Interviewer: The target is a bacterial YhcG N-terminal domain-containing protein, with this sequence: MSDKPVSLLIPPEGYADWLGDLKTRIHAAQQRATLAVNRELVLLYWQIGRDILARQAEQGWGAKVIDRLAQDLRRAFPDMKGFSRANLMYMRAFAECFRQPKMRPV

The starting binder is a nanobody: QVQLQESGGGLVQAGGSLRLSCAASGTTFSDYVMGWYRQAPGKERELVAGIMPNGIAFYADSVKSRFTISRDNAKNTVYLQMNSLKPEDTAVYYCAAKHKELLGKLYWGQGTQVTVSS

Where does it sit?

Designer: On a helical surface. With both chains numbered sequentially, not by an antibody scheme, the binder's CDR2 covers the target's hydrophobic Val42, Tyr45, Tyr90, Phe94 and Phe98, while CDR3 meets its charged Arg85, Arg92 and Glu96. All structures and binding effects here are computed and would need experimental confirmation. Each variant is compared with the reference, the best design so far.

Interviewer: What happens with valine in place of the binder's Asn54?

Designer: Predicted affinity is essentially unchanged. Either side chain at this CDR2 position only grazes the target's Asn87, so polarity probably matters little here. The starting design remains the reference.

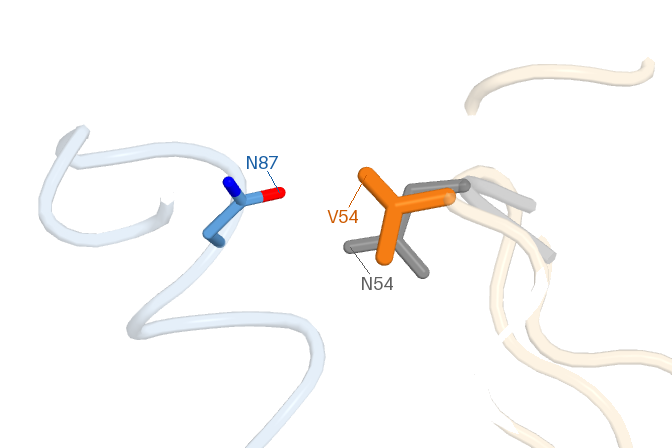
Valine in place of Asn54 near the target's Asn87, with the old side chain gray, the new one orange and target residues blue. Only one of the repeated predictions is pictured each time, with dashes for its possible hydrogen bonds; some don't hold up in repeat predictions, and the text doesn't count them.

Interviewer: And proline in place of Gly104, in CDR3?

Designer: Predicted affinity decreases, and the mutation is dropped. Glycine makes a backbone hydrogen bond to the target's Glu96, whereas the variant has no reliable pose. Proline lacks an amide hydrogen and restricts the backbone, either of which could disrupt that bond.

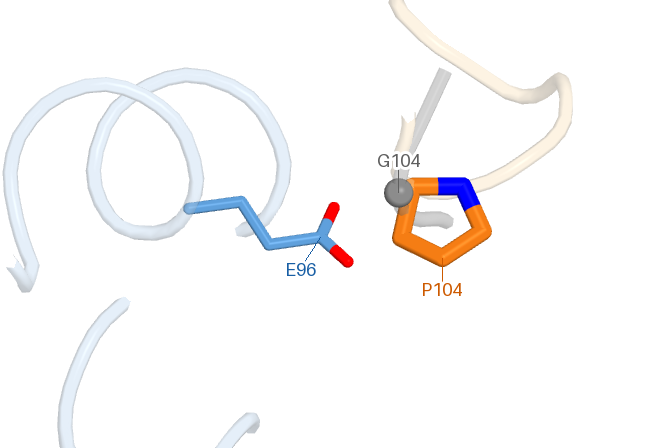
Proline in place of Gly104, with the target's Glu96.

Interviewer: What about leucine in place of both Val33 in CDR1 and Ile56 in CDR2?

Designer: The modelled interface improves, making this the reference. Val33 only brushes the target's Tyr90 and Ala93, while Leu33 rests against Ala93 and Phe94. Leu56 keeps isoleucine's contact with the target's Tyr45 and adds Val42, though the binder's Lys98 loses its packing against Glu96. Fuller hydrophobic coverage may explain the gain, but this variant cannot separate the two mutations.

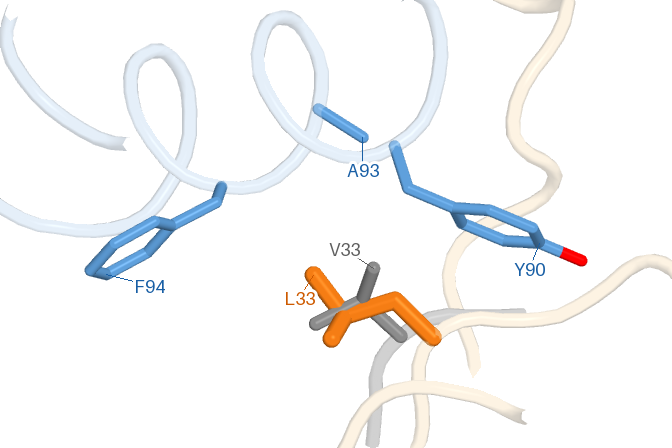
Leucine in place of Val33, with the target's Tyr90, Ala93 and Phe94.

Interviewer: How does isoleucine in place of Ser30 fare?

Designer: The modelled interface holds steady, so serine stays. This CDR1 position keeps its backbone hydrogen bond to the target's Tyr90, which presumably makes the side chain secondary.

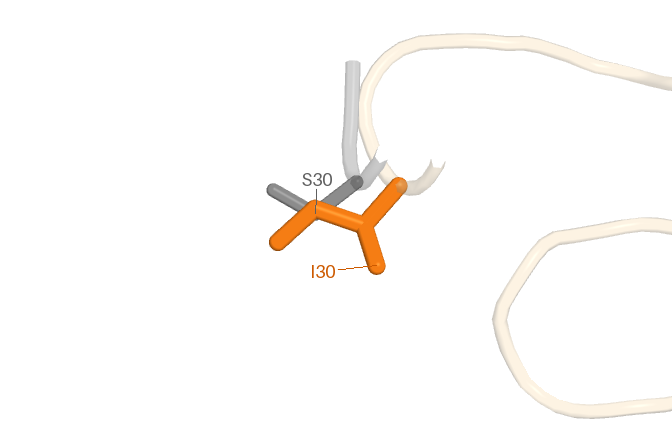
Isoleucine in place of Ser30, with no target residue close enough to be drawn.

Interviewer: And tryptophan in place of Leu103, in CDR3?

Designer: Predicted affinity decreases sharply. Leucine lies against the target's Arg92, whose long side chain offers some nonpolar surface. With tryptophan, no dependable pose emerges, perhaps because the double ring is too bulky. The reference stands.

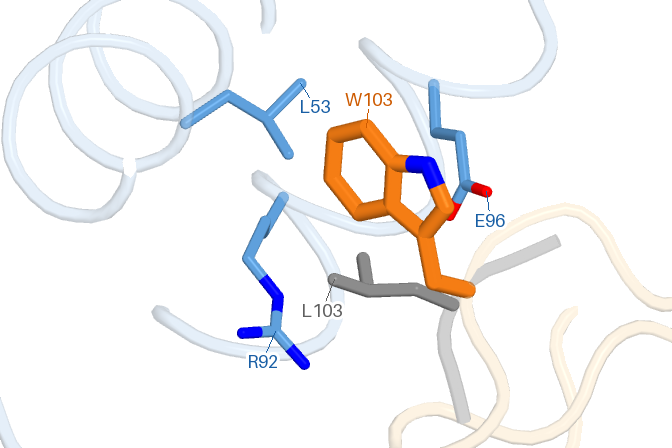
Tryptophan in place of Leu103, laid onto the earlier design's pose, with the target's Leu53, Arg92 and Glu96.

Interviewer: Suppose CDR2 takes glycine in place of Ala57, lysine in place of Phe58 and proline in place of Tyr59, while CDR3 takes isoleucine in place of Leu103.

Designer: Predicted affinity increases, and all four are carried forward. Lys58 keeps phenylalanine's contacts with the target's Val42 and Phe94 and adds Phe98, plausibly through its long hydrocarbon stem. Ile103 contacts Glu96 as well as Arg92. Positions 57 and 59 still only skim the target's Val42 and Phe98, respectively.

The binder's framework Leu47 also gains packing against the target's Cys97 and Pro101, plus a backbone hydrogen bond with Pro101. Glycine and proline may reshape the neighbouring backbone to allow this, but no single mutation can take the credit.

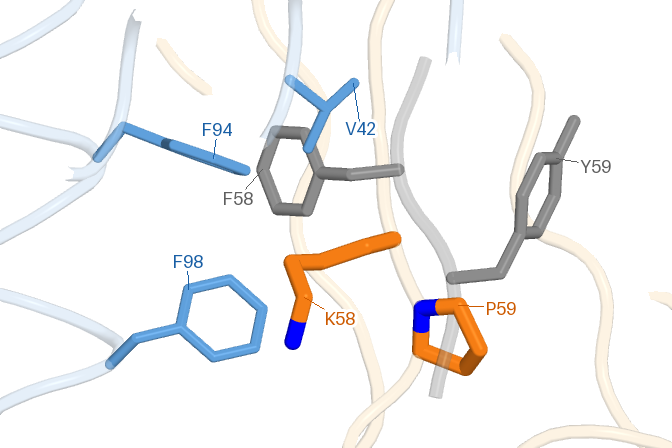
Lysine in place of Phe58 and proline in place of Tyr59, with the target's Val42, Phe94 and Phe98.

Interviewer: What about valine in place of Leu33, leucine in place of Met52, phenylalanine in place of Lys58 and aspartate in place of Glu101?

Designer: The modelled interface deteriorates markedly, and the set is discarded. Val33 keeps leucine's contacts. In CDR2, Leu52 holds the target's Tyr90 and Phe94 but loses Tyr45, while Phe58 keeps lysine's partners and adds the target's Met103. In CDR3, Asp101 gives up a salt bridge to Arg85 and a backbone hydrogen bond to Arg92. The binder's Leu47 also loses its new contacts. Any of these losses could contribute.

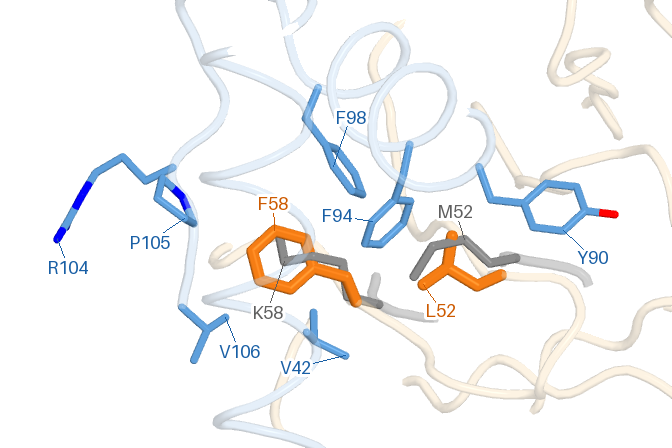
Phenylalanine in place of Lys58 and leucine in place of Met52, with target residues including Val42, Tyr90, Phe94 and Phe98.

Interviewer: And within CDR3, alanine in place of Lys98 with tryptophan in place of Ile103?

Designer: There is a large decrease in predicted affinity, so neither is kept. Lys98 packs against the target's Ala93 and forms a salt bridge with Glu96, and Ile103 contacts Arg92 and Glu96. The variant cannot be placed with confidence. Alanine cannot form that bridge, but tryptophan at 103 is damaging alone, so the cost of losing lysine is unknown.

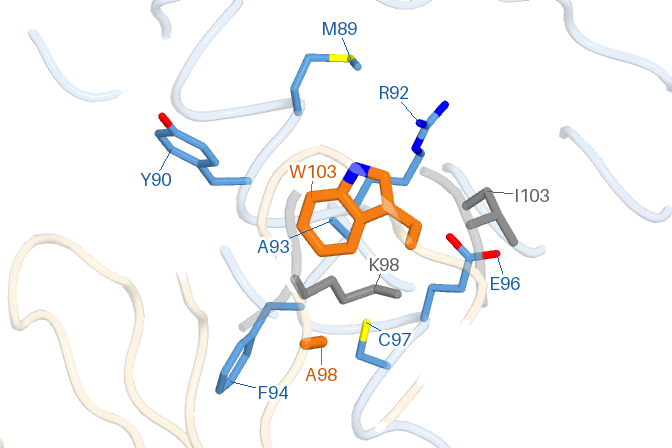
Tryptophan in place of Ile103 and alanine in place of Lys98, with target residues including Arg92, Ala93 and Glu96.

Interviewer: What does valine in place of Leu33 do alone?

Designer: The modelled interface improves, and this becomes the reference. Valine retains the target's Ala93 and Phe94 and adds Tyr90, while the binder's Met52 shifts from Tyr90 to Met91. The smaller side chain seems to fit better here. That hints that Leu56 supplied the benefit of the double leucine variant, although the surrounding residues now differ.

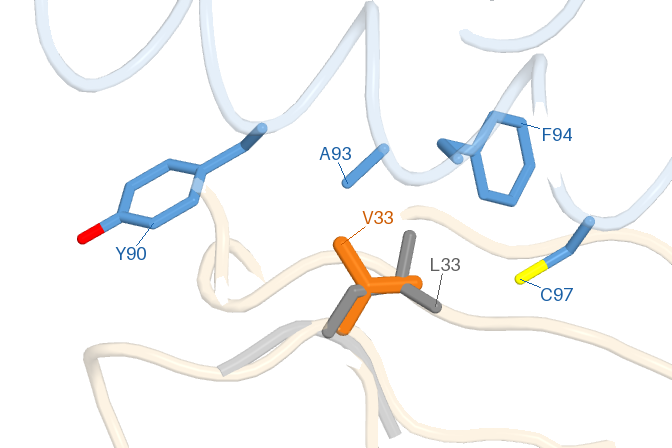
Valine in place of Leu33, with the target's Tyr90, Ala93, Phe94 and Cys97.

Interviewer: And aspartate in place of the binder's Glu101, by itself?

Designer: Predicted affinity stays about level, and glutamate remains. The shorter aspartate loses the salt bridge to the target's Arg85 and makes only glancing contact with Met89 and Arg92. The bridge apparently adds little, which shifts suspicion for the earlier four-mutation decline toward Leu52 and Phe58.

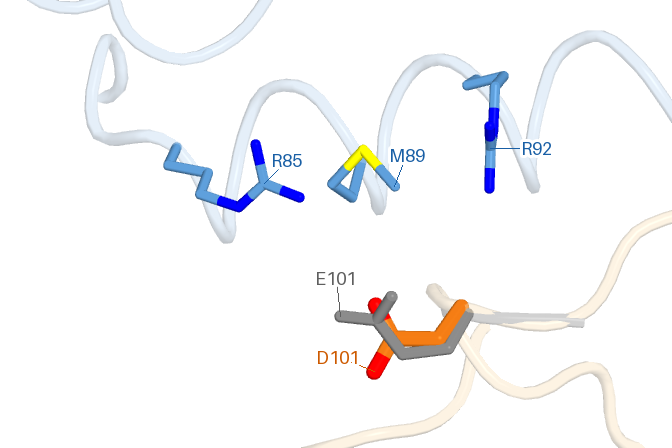
Aspartate in place of Glu101, with the target's Arg85, Met89 and Arg92.

Interviewer: What if isoleucine in place of Thr28 accompanies aspartate in place of Glu101?

Designer: No appreciable change appears in the modelled interface, so the reference stands. Neither residue at CDR1 position 28 has a lasting target contact, and the bridge to Arg85 again disappears without evident cost.

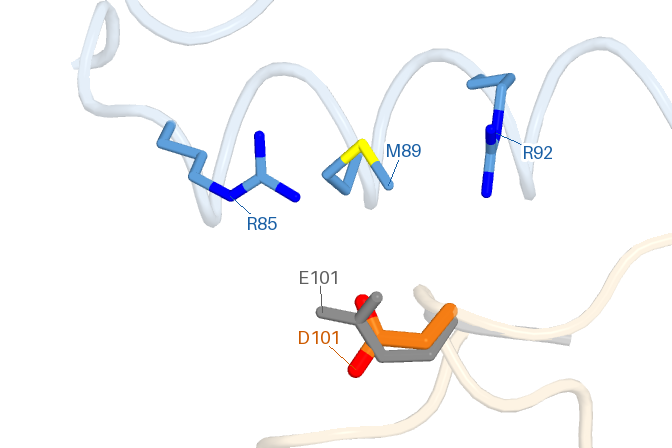
Aspartate in place of Glu101, shown with the target's Arg85, Met89 and Arg92.

Interviewer: How about isoleucine in place of Val33 with alanine in place of Asn54?

Designer: Predicted affinity decreases, and both are dropped. Ile33 meets the same target residues as valine, while Ala54 loses asparagine's faint contact with the target's Tyr45. A backbone hydrogen bond between the binder's framework Arg45 and the target's Met103 also goes. Extra bulk at 33 might shift the binder, consistent with valine outperforming leucine, but alanine could contribute too.

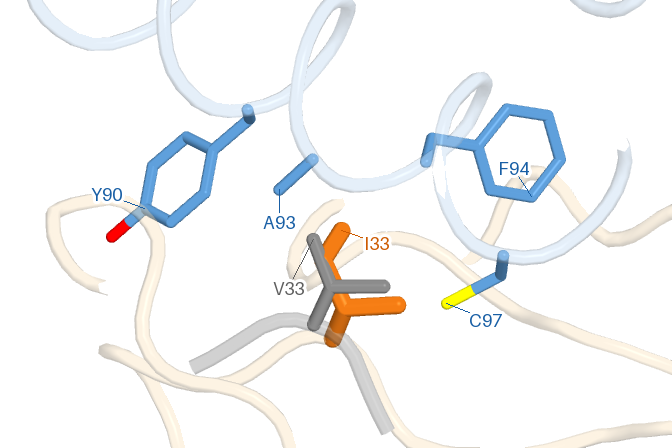
Isoleucine in place of Val33, with the target's Tyr90, Ala93, Phe94 and Cys97.

Interviewer: And serine in place of Ile103?

Designer: The modelled interface deteriorates, so isoleucine stays. Serine gains a hydrogen bond to the target's Glu96 but gives up the packing against Arg92. Considering tryptophan too, the position seems to suit a medium-sized aliphatic side chain.

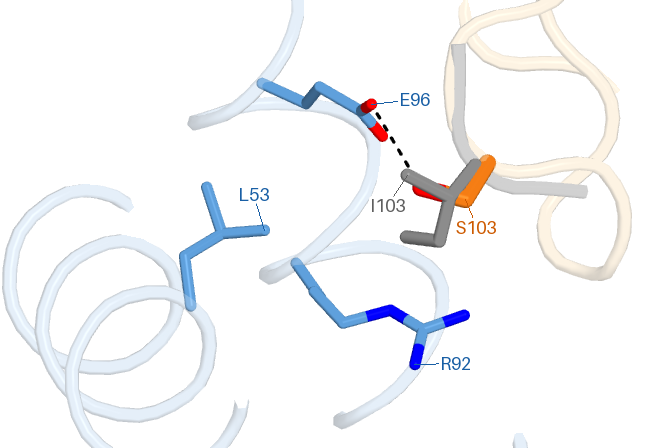
Serine in place of Ile103, with the target's Leu53, Arg92 and Glu96.

Interviewer: What comes of alanine in place of Gly57?

Designer: Predicted affinity decreases, and glycine is retained. Glycine only brushes the target's Val42 and Phe94, and alanine just Val42. Elsewhere, the binder's Leu47 loses its packing and hydrogen bond with the target's Pro101. The binder's framework Tyr37 trades packing on Met103 for a hydrogen bond to the Cys97 backbone, and its Met52 regains Tyr90. Glycine may permit a backbone shape that brings the framework against the target's loop.

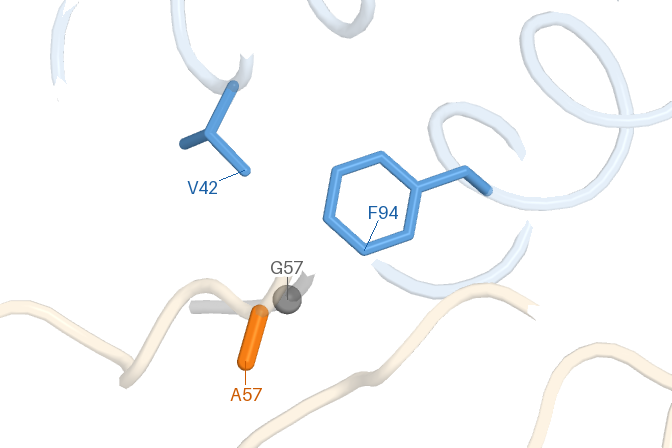
Alanine in place of Gly57, with the target's Val42 and Phe94.

Interviewer: Consider glutamine in place of both Asp31 and Glu101, phenylalanine in place of Pro53 and serine in place of Leu102.

Designer: The modelled interface deteriorates, and none is kept. In CDR2, proline packs only against the target's Tyr90, while Phe53 adds Tyr45, Gly82, Asn87 and Met91. In CDR1, Gln31 loses a light touch on Tyr90. In CDR3, Gln101 exchanges the Arg85 bridge for a backbone hydrogen bond to Arg92, and position 102 stays marginal to Glu96.

Meanwhile, the binder's Met52 loses Met91, and its Lys100 loses Met89 and a backbone hydrogen bond to Arg92. The large ring may displace its neighbours, though its effect is not isolated.

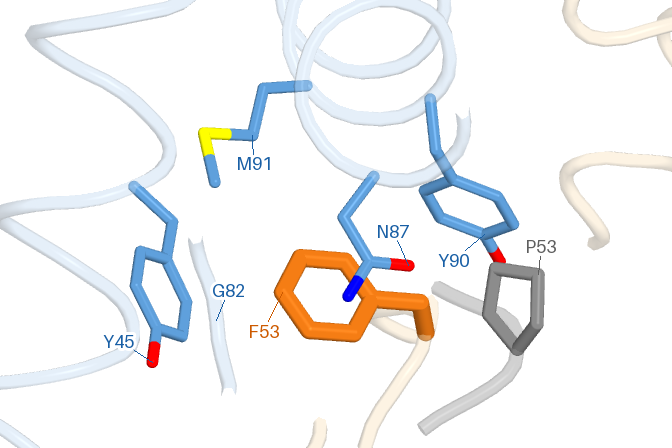
Phenylalanine in place of Pro53, with the target's Tyr45, Gly82, Asn87, Tyr90 and Met91.

Interviewer: And asparagine in place of Pro53 with tyrosine in place of Gly57?

Designer: Predicted affinity decreases, leaving the reference unchanged. Both positions keep their target contacts. However, the binder's Arg45 and Leu47 lose their backbone hydrogen bonds to the target's Met103 and Pro101, and its Tyr37 leaves Met103. The resemblance to alanine at 57 points to the loss of glycine, although removing proline's rigidity may matter too.

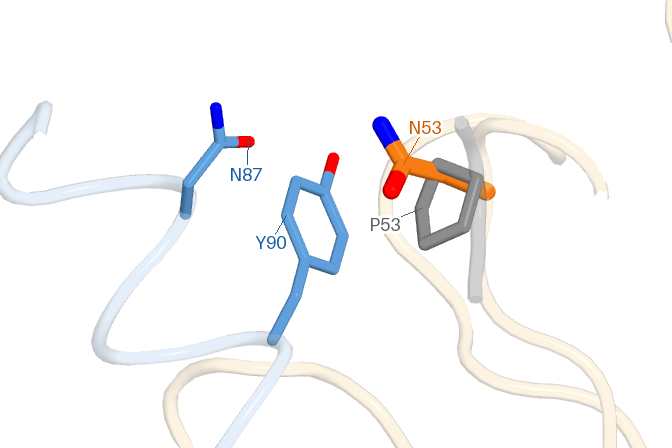
Asparagine in place of Pro53, with the target's Asn87 and Tyr90.

Interviewer: Which design is best overall?

Designer: The one carrying Leu56, Gly57, Lys58, Pro59 and Ile103, with Val33 restored. Its predicted affinity increases greatly over the start, though confidence in the modelled interface is only moderate. Its sequence is: QVQLQESGGGLVQAGGSLRLSCAASGTTFSDYVMGWYRQAPGKERELVAGIMPNGLGKPADSVKSRFTISRDNAKNTVYLQMNSLKPEDTAVYYCAAKHKELIGKLYWGQGTQVTVSS

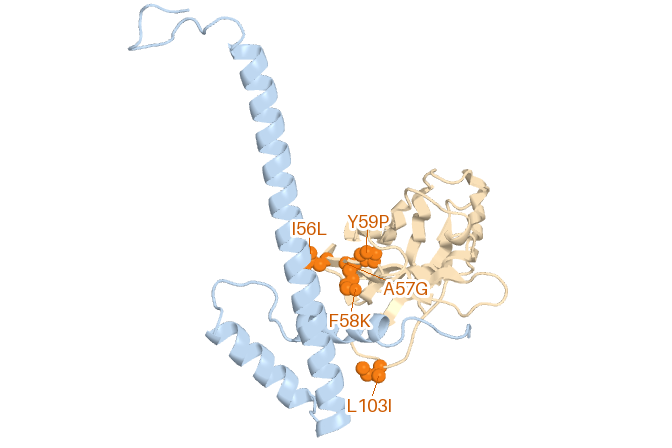
The whole final complex, with the target pale blue, the binder pale orange and side chains that differ from the start as orange spheres.

Interviewer: What does this target want from a binder?

Designer: The predictions favor close nonpolar packing over its helices: compact Val33 against Tyr90, Ala93 and Phe94, Leu56 against Val42 and Tyr45, and the long chains of Met52 and Lys58 against Phe94 and its neighbours. Pro53 rests on Tyr90, though support for positions 52, 53, 56 and 58 comes only from combined mutations. Glycine at 57 appears to help the framework's Tyr37, Arg45 and Leu47 engage the target's loop at Pro101 and Met103.

In CDR3, they favor a medium aliphatic residue at 103 against the target's Arg92 and glycine at 104 bonding to Glu96. The best design also keeps Lys98 paired with Glu96 and Lys100 along Met89 and Tyr90. Binder positions 28, 30, 54 and 101 tolerate some change. The predictions argue against tryptophan or serine at 103, proline at 104, a side chain at 57 and extra bulk at 33.